# Antibody swaps against an excisionase family protein

The target is an excisionase family DNA binding protein from Nonomuraea.

Target sequence: MTIEKLGDKLFATVPEVSRILRADERTIRKAIGEGQIPATKVGAIHRVPVAWLRGQALLNAPDIEVEVISSAA

Starting antibody Fv, each chain numbered sequentially: VH: QVQLVQSGAEVKKPGASVKVSCKASGYNFNRYDISWVRQAPGQGIEWMGWINPLLRLKNYAQKVQGRVTMTTDRSTSTAYMDLRSLRSDDTAVYYCARGPTGLFPVPPDEWGMDVWGQGTTVTVSS VL: DVVMTQSPLSLPVTLGQPASISCRSSQSLVDDDGDTYLNWFQQRPGQSPRRLIYKASNRSSGVPDRFSGSGSGTDFTLKISRVEAEDVGFYYCMQDYGIPLTFGGGTKVEIK

This is the structural model for those sequences.
Amino acid sequence: MTIEKLGDKLFATVPEVSRILRADERTIRKAIGEGQIPATKVGAIHRVPVAWLRGQALLNAPDIEVEVISSAA
Amino acid sequence: QVQLVQSGAEVKKPGASVKVSCKASGYNFNRYDISWVRQAPGQGIEWMGWINPLLRLKNYAQKVQGRVTMTTDRSTSTAYMDLRSLRSDDTAVYYCARGPTGLFPVPPDEWGMDVWGQGTTVTVSS
Amino acid sequence: DVVMTQSPLSLPVTLGQPASISCRSSQSLVDDDGDTYLNWFQQRPGQSPRRLIYKASNRSSGVPDRFSGSGSGTDFTLKISRVEAEDVGFYYCMQDYGIPLTFGGGTKVEIK
Repeated sequence: MTIEKLGDKLFATVPEVSRILRADERTIRKAIGEGQIPATKVGAIHRVPVAWLRGQALLNAPDIEVEVISSAA
Repeated sequence: QVQLVQSGAEVKKPGASVKVSCKASGYNFNRYDISWVRQAPGQGIEWMGWINPLLRLKNYAQKVQGRVTMTTDRSTSTAYMDLRSLRSDDTAVYYCARGPTGLFPVPPDEWGMDVWGQGTTVTVSS
Repeated sequence: DVVMTQSPLSLPVTLGQPASISCRSSQSLVDDDGDTYLNWFQQRPGQSPRRLIYKASNRSSGVPDRFSGSGSGTDFTLKISRVEAEDVGFYYCMQDYGIPLTFGGGTKVEIK
């Protein structure tokens, strides 16, 4: 999945961010909880600003690192 | 031309560590992930994980979780894979391969691990 | 995890004859835009893997046209229309639809 697939959406879901960044959903949720990825929570759903994702594509890498465990095989 | 060049072969004893390097050239290092895979003698290919140089996001396969660290040095366009607490069943050829992210538009033919390193043989024996 | 199942495990072929390798995924590899995230690799003896096919059916640059990929959804095929001596080695399918990336078990192609 590429960021262009988000079109004019203002927010992306965790599954969408996971496919764009190629990191599993557990990693994305951990990064949200640690403040590396901004999100607003509406009920059980995290909402990640698409503008932030587009800004990451235009900038040098952030200083934050996140370590990920792949799901069980 | 796009190229991934890996460090030389290693012979290690059980319990030691190995650090394999993968130097990229001919493309924008920050726009692609680096995957690490391995292939034990006479066996298939096993994905170990990947690292995103731009965001430094990392995904490790469960089988190596807790023993592997993947890092990058953007100033030298080099990725590293450090495998600790080596066992005899870690004997394999280790490869790096690049893959695109969804953050950048890339040509379709750059999906699917289009470029691989030459491989690094790691032998773990007592 | 997406399980990739290859068959046959061993494929002895006669020079100049066709060869066919099957790969099946445990879930669809097709995204909403119709792209299929299935790739084929060749590994000649003593060499690193080389991508032959990307997105199920597209030949990589420099790959001979005797190689073709087909299929969609969960069932995929790599065909070699006329096997040459240089085609000996292992062939792997791989999905990059989801994390973790997963490979088929491989198919050994050899000349009989």

All structures and binding outcomes here come from computation, and none has been measured.

## The heavy CDR-H3 loop and its neighbours

What happens when heavy L54R, heavy F104L and light I99T are made together? Heavy Leu54 rests against target Asn60, heavy Phe104 against target Ala57, and light Ile99 against target Arg22 and Asp24. Computed binding stays about level, so the starting design is kept. Heavy Arg54 hydrogen-bonds to the backbone of target Leu59 and heavy Leu104 still meets Ala57, but light Thr99 only grazes the target. Gains and losses may cancel.

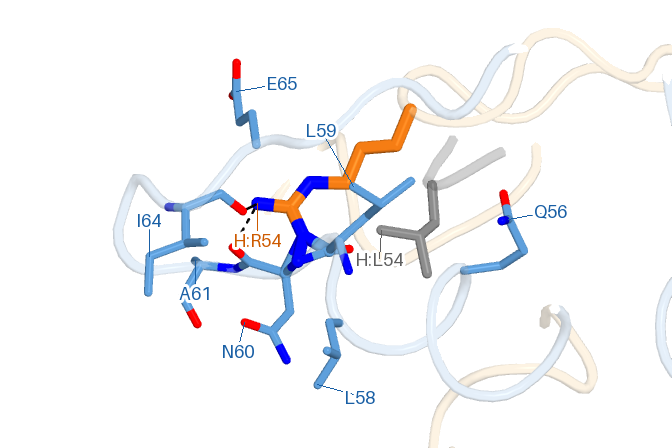
Heavy L54R near target Leu59 and Asn60, with the old side chain gray, the new one orange and target residues blue. Throughout, dashed lines are the polar contacts of just the one model drawn; a bond that most other predictions lack is treated as absent in the text.

How does the antibody fare with heavy D33W, L54N and L103P? Heavy Asp33 forms a salt bridge with target Arg22, Leu54 meets target Asn60, and Leu103 nestles against target Ile20, Leu21 and Leu53. The candidate falls far behind in the prediction, with no reliable placement on the target. Losing a charge pair and a hydrophobic anchor together could explain this, and proline may also distort the loop.

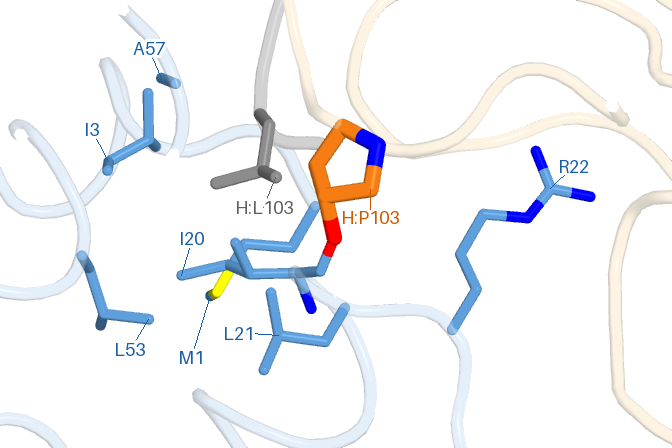
Heavy L103P beside target Ile20, Leu21 and Leu53.

What about heavy K58R with heavy L103F? Lys58 only brushes target Thr27, while Leu103 occupies the hydrophobic patch around target Ile20. This is a poorer predicted binder, and its pose is uncertain. A rigid ring may fit the patch less well than leucine, though the arginine could also be responsible.

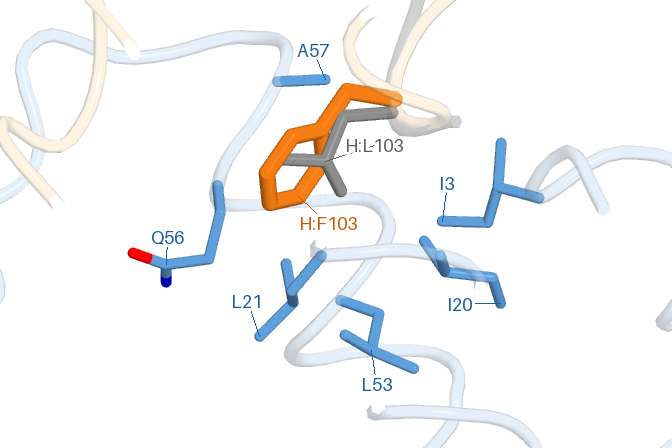
Heavy L103F among target Ile3, Ile20, Leu21 and Leu53.

Do heavy T101W and light I99Q change anything? Heavy Thr101 skims target Ile20 and Arg22, and light Ile99 leans on target Arg22 and Asp24. The prediction hardly moves, and neither swap is kept. The tryptophan lies against target Leu21 and Arg22, and the glutamine hydrogen-bonds to the Arg22 backbone. However, heavy Trp50 loses its own bond to that backbone and heavy Leu103 leaves Leu21, so the new contacts seem merely to replace old ones.

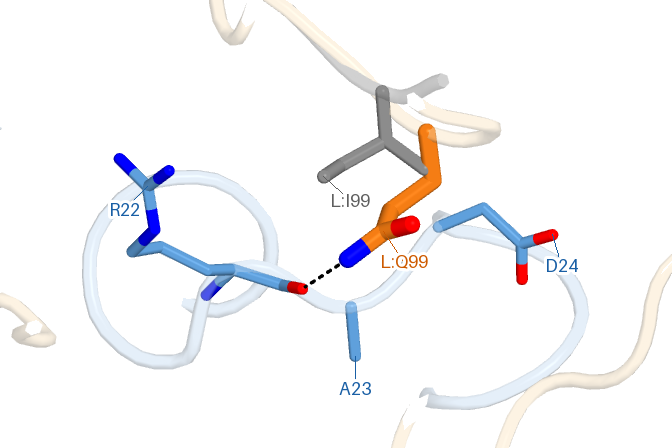
Light I99Q next to target Arg22, Ala23 and Asp24.

## Heavy CDR-H2 and the CDR1 loops

What follows from heavy R56D and heavy N59G? Arg56 has no lasting contact with the target, whereas Asn59 hydrogen-bonds to target Thr27. Computed binding goes up, and this becomes the best design so far.

Heavy Asp56 and Gly59 only graze target Gln36 and Thr27, but the antibody shifts its pose. Heavy Arg31 gains a salt bridge to target Asp63, heavy Phe104 reaches target Ala61, and light Asp31 bonds to the backbone of target Met1. The benefit probably comes from this repositioning, which either swap might allow.

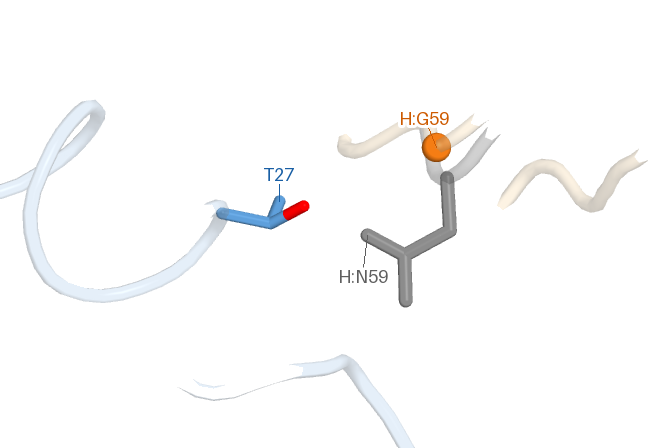
Heavy N59G near target Thr27, with the old binder laid onto the new pose.

Where do heavy N28E and light D31E leave the design? Heavy Asn28 hydrogen-bonds to the backbone of target Pro62. Light Asp31 touches target Met1, bonds to its backbone and pairs with target Arg19. The candidate is predicted to bind about as well and is not adopted. Heavy Glu28 makes no regular contact, while light Glu31 keeps the salt bridge and the touch on Met1. The lost hydrogen bonds apparently matter little in this design.

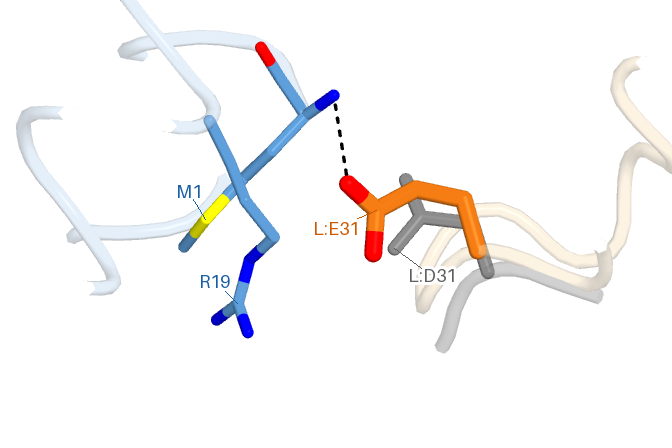
Light D31E beside target Met1 and Arg19.

What is the effect of heavy L57S with heavy G59Q? Leu57 sits loosely over a target surface that includes Leu21, Thr27, Ile28 and Ile37, and Gly59 is just within reach of Thr27. The pair is expected to hurt badly, and no dependable pose emerges. Serine may leave a largely hydrophobic surface uncovered, or glutamine may need room that the shifted pose lacks.

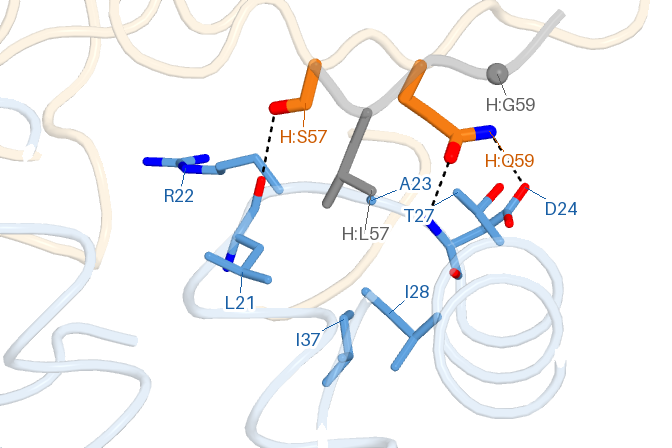
Heavy L57S and G59Q facing target Leu21, Thr27, Ile28 and Ile37.

How do heavy G59R and light D96E compare with the best design so far? Heavy Gly59 grazes target Thr27, while light Asp96, in CDR-L3, holds target Arg22 through a salt bridge and a backbone hydrogen bond. The candidate comes out behind in the prediction. Heavy Arg59 pairs with target Asp24 but also approaches the positive target Arg26. Light Glu96 keeps the salt bridge without the hydrogen bond, and light Ile99 loses its hold on Arg22 and Ala23. Repulsion and a looser fit plausibly outweigh the new charge pair.

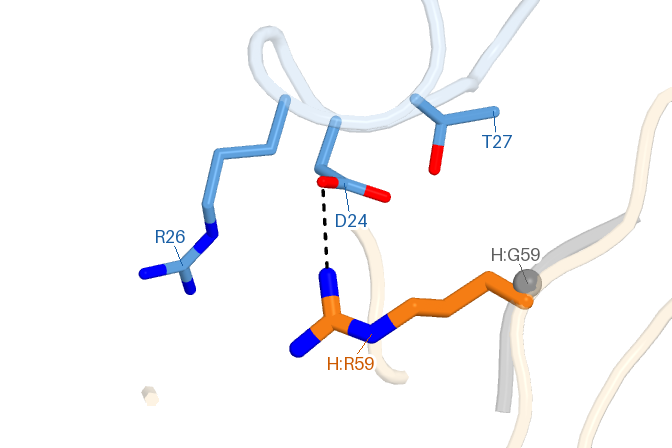
Heavy G59R near target Asp24, Arg26 and Thr27.

What do heavy R31N and heavy T101S do? Arg31 forms a salt bridge with target Asp63, and Thr101 lightly touches target Ile20, Leu21 and Arg22. Computed binding drops sharply, and the antibody cannot be placed with confidence. Asparagine is short and neutral, so the missing charge pair is a likely cause, though the serine may contribute.

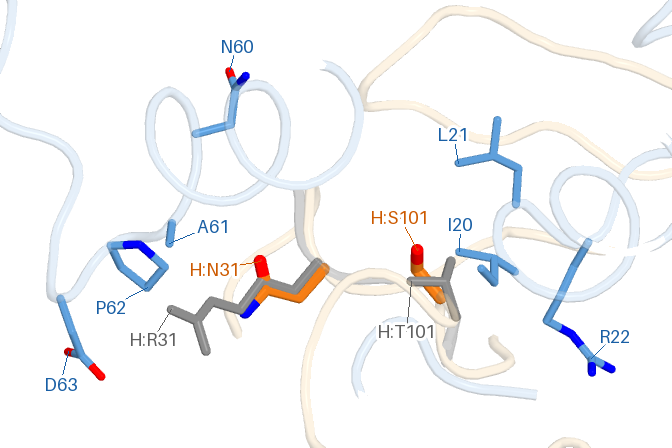
Heavy R31N and T101S with target Asp63, Ile20, Leu21 and Arg22.

What comes of heavy L57F and light D31Y? Heavy Leu57 makes only light contacts around target Leu21 and Ile28, and light Asp31 engages target Met1 and Arg19. The result is a much poorer predicted binder. The phenylalanine does press against that whole surface, but the tyrosine gives up the salt bridge and hydrogen bond, and light Ile99 slips off target Arg22 and Ala23. The added bulk may pry other contacts apart, so touching more of the target is no guarantee of improvement.

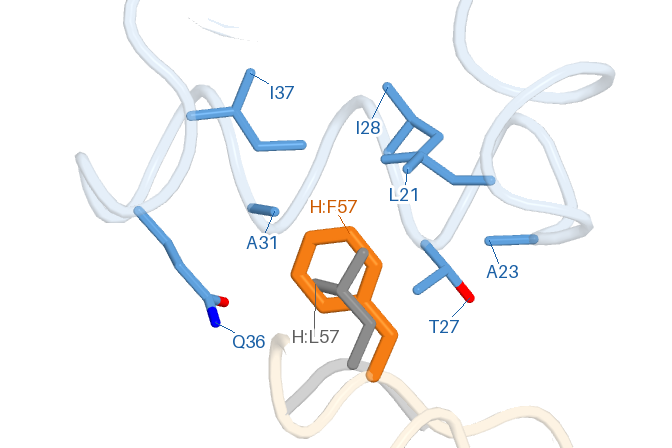
Heavy L57F against target Leu21, Thr27, Ile28 and Ile37.

## Around target Arg22

How does the prediction respond to heavy R31H and light D96T? Each old residue forms a salt bridge, heavy Arg31 with target Asp63 and light Asp96 with target Arg22. Computed binding goes down. The histidine has no stable partner, the threonine scarcely reaches Arg22, and heavy Trp111 loses that arginine too. Light Asp31 and Asp35 gain salt bridges to target Lys5, which apparently do not make up the loss.

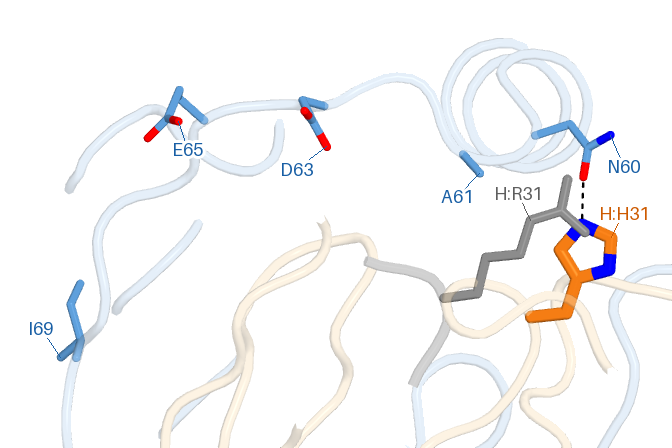
Heavy R31H near target Asn60, Ala61 and Asp63.

What if the light chain takes Y37F, D96Y and Y97I? Tyr37 brushes target Met1 and Arg22, Tyr97 brushes target Arg19 and Arg22, and Asp96 pairs with Arg22. This candidate comes out well behind, with no trustworthy predicted pose. All three swaps remove a polar group near the arginine, and replacing its acidic partner with a large ring seems the likeliest problem.

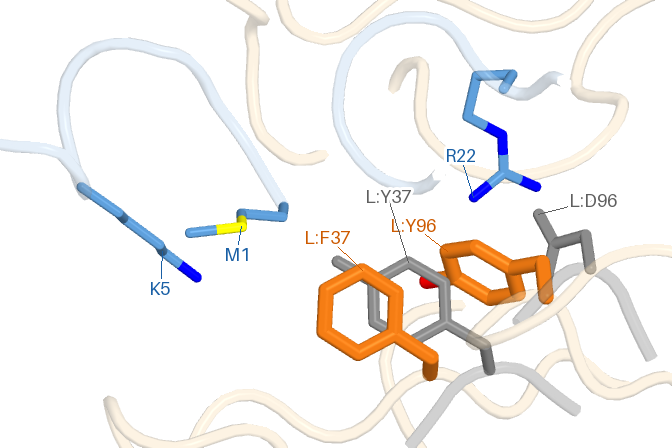
Light D96Y and Y37F near target Met1, Lys5 and Arg22.

How do heavy W50Q, heavy K58A and light Y37K work out? Heavy Trp50 lies against target Arg22 and Ala23, heavy Lys58 grazes target Thr27, and light Tyr37 skims target Met1 and Arg22. The combination is expected to help, and all three swaps are carried forward.

Heavy Gln50 hydrogen-bonds to the Arg22 backbone, heavy Ala58 remains marginal, and light Lys37 has no consistent contact. Heavy Leu57 settles onto target Leu21, and light Asp33 pairs with target Lys5, while light Asp31 releases Met1 and Arg19. A slimmer, polar residue at heavy 50 may suit the exposed backbone, but no candidate tests that alone.

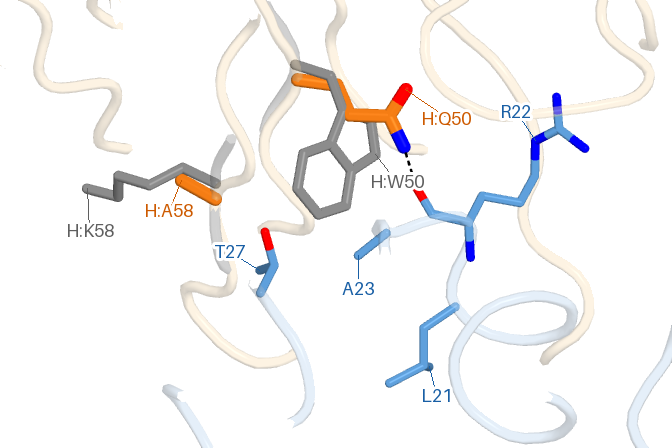
Heavy W50Q and K58A near target Arg22, Ala23 and Thr27.

## The rim and centre of the interface

Do heavy D56T and heavy D109E make a difference? Asp56 hydrogen-bonds to target Gln36 through its own backbone, and Asp109 has no persistent target contact. Computed binding is essentially unchanged, so the best design so far stands. Threonine keeps the bond, as one would expect when the main chain makes it, and Glu109 stays uninvolved.

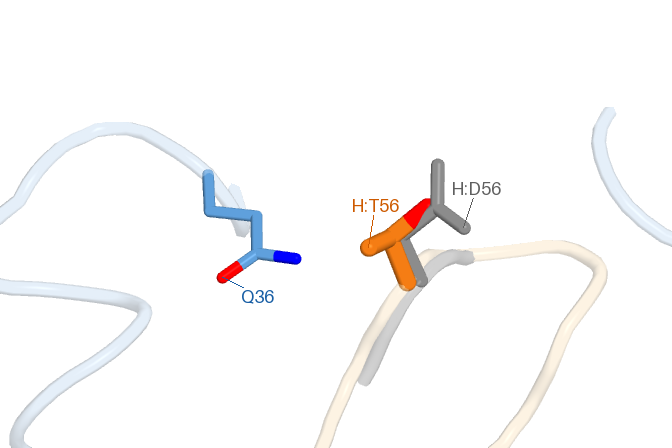
Heavy D56T beside target Gln36.

What results from heavy N52E, heavy L57D and light D31S? Heavy Asn52 grazes target Leu21, heavy Leu57 now rests on Leu21 and Thr27, and light Asp31 only just reaches target Met1. The candidate is a far poorer predicted binder, and its position on the target is unresolved. Two carboxylates beside hydrophobic Leu21 would probably have to shed water without finding a charged partner.

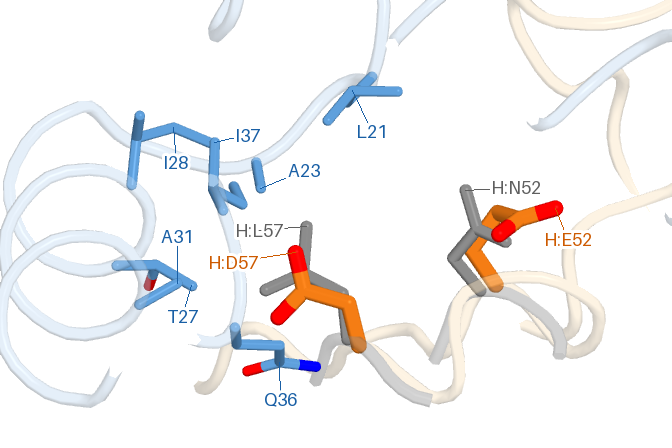
Heavy L57D and N52E near target Leu21 and Thr27, with the variant laid onto the earlier design's pose.

What happens with heavy D33K and light D96E? Heavy Asp33 now only lightly touches target Leu21 and Arg22, and light Asp96 makes a backbone hydrogen bond to Arg22. Computed binding falls steeply. Light Glu96 keeps that bond and adds a salt bridge, but heavy Lys33 puts a positive charge right beside the arginine. Repulsion is the likely explanation, although glutamate at light 96 has now appeared in two candidates that fell behind.

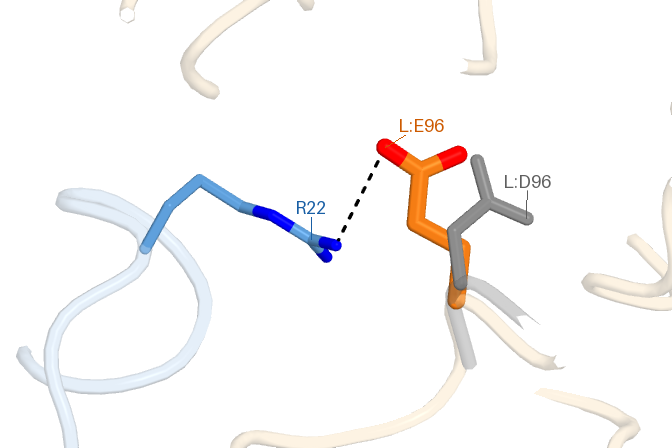
Light D96E beside target Arg22.

How does the design fare with heavy N28S and heavy G112S? Asn28 bonds to the backbone of target Pro62, while Gly112 makes no sustained contact. These swaps are expected to hurt. Neither serine engages the target, and heavy Trp111 loses its contact with target Arg22. Since the earlier N28E candidate lost the Pro62 bond at no clear cost, replacing the flexible glycine next to Trp111 is the more plausible cause.

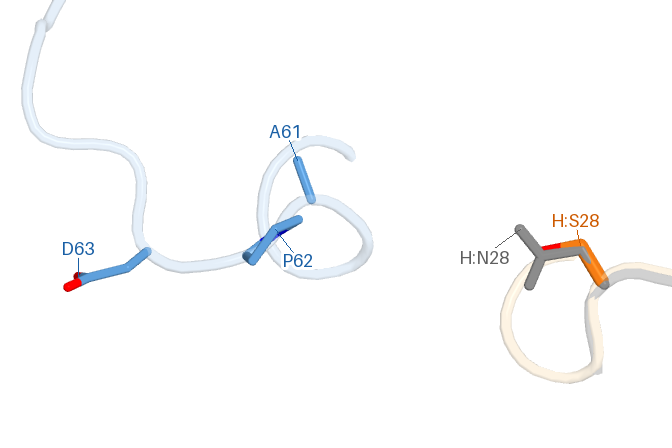
Heavy N28S near target Ala61, Pro62 and Asp63.

What is the outcome of heavy L103M with heavy D109E? Leu103 currently touches target Ile20 and Leu21, and Asp109 remains unengaged. The candidate comes out ahead in the prediction, and both swaps are kept. Heavy Met103 holds those contacts and extends to target Ile3 and Leu53, while Glu109 finds no partner. D109E was also part of a neutral candidate, so the gain probably comes from the long, flexible methionine filling the hydrophobic patch.

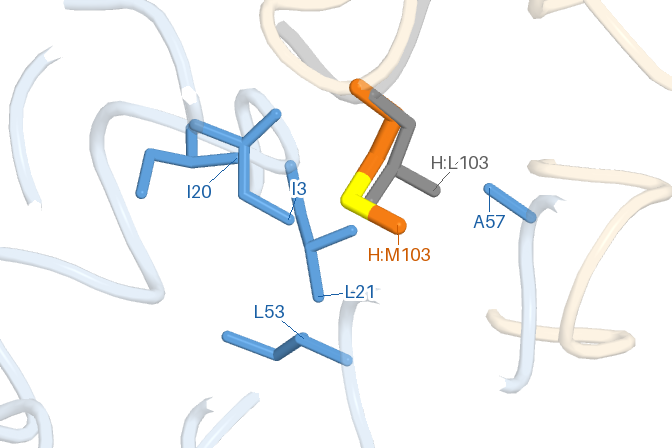
Heavy L103M among target Ile3, Ile20, Leu21 and Leu53.

## What the target wants from a binder

That last candidate is the best overall, carrying heavy W50Q, R56D, K58A, N59G, L103M and D109E, plus light Y37K. It is a far better predicted binder than the start, with a moderately confident modelled interface.

Final design: VH: QVQLVQSGAEVKKPGASVKVSCKASGYNFNRYDISWVRQAPGQGIEWMGQINPLLDLAGYAQKVQGRVTMTTDRSTSTAYMDLRSLRSDDTAVYYCARGPTGMFPVPPEEWGMDVWGQGTTVTVSS VL: DVVMTQSPLSLPVTLGQPASISCRSSQSLVDDDGDTKLNWFQQRPGQSPRRLIYKASNRSSGVPDRFSGSGSGTDFTLKISRVEAEDVGFYYCMQDYGIPLTFGGGTKVEIK

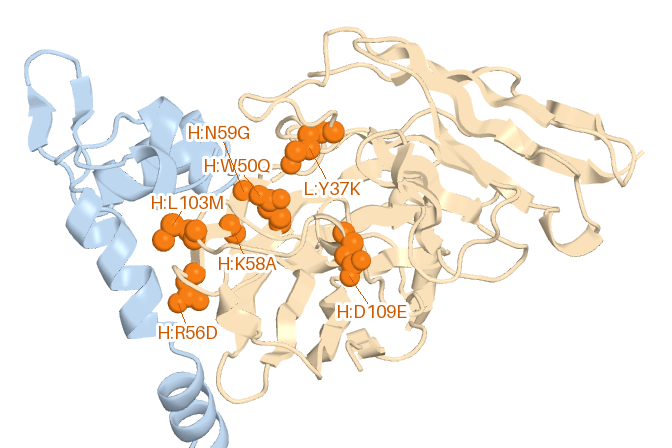
The final complex, with the target pale blue, the binder pale orange and side chains that differ from the start as orange spheres.

The predictions favor a flexible hydrophobic residue at heavy 103, ideally methionine, against target Ile3, Ile20, Leu21 and Leu53. Next to it, heavy Gly102 makes backbone hydrogen bonds with Ile3 and Ile20. Heavy Leu54, Leu55 and Phe104 extend the packing over the target stretch from Trp52 to Ala61.

Around target Arg22, they favor aspartate at heavy 33 and light 96 and glutamine at heavy 50, with heavy Trp111 and light Ile99 lying against the arginine. At the edges, heavy Arg31 pairs with target Asp63 and light Asp33 with target Lys5. Leucine at heavy 57 and glycine at heavy 59 and 112 are worth keeping, while heavy 56 tolerates aspartate or threonine.

Because swaps came in groups, the cautions are inferences. The predictions argue against proline or phenylalanine at heavy 103, acidic groups beside target Leu21, lysine at heavy 33, large side chains at heavy 59, and removing the charge of heavy Arg31 or light Asp96.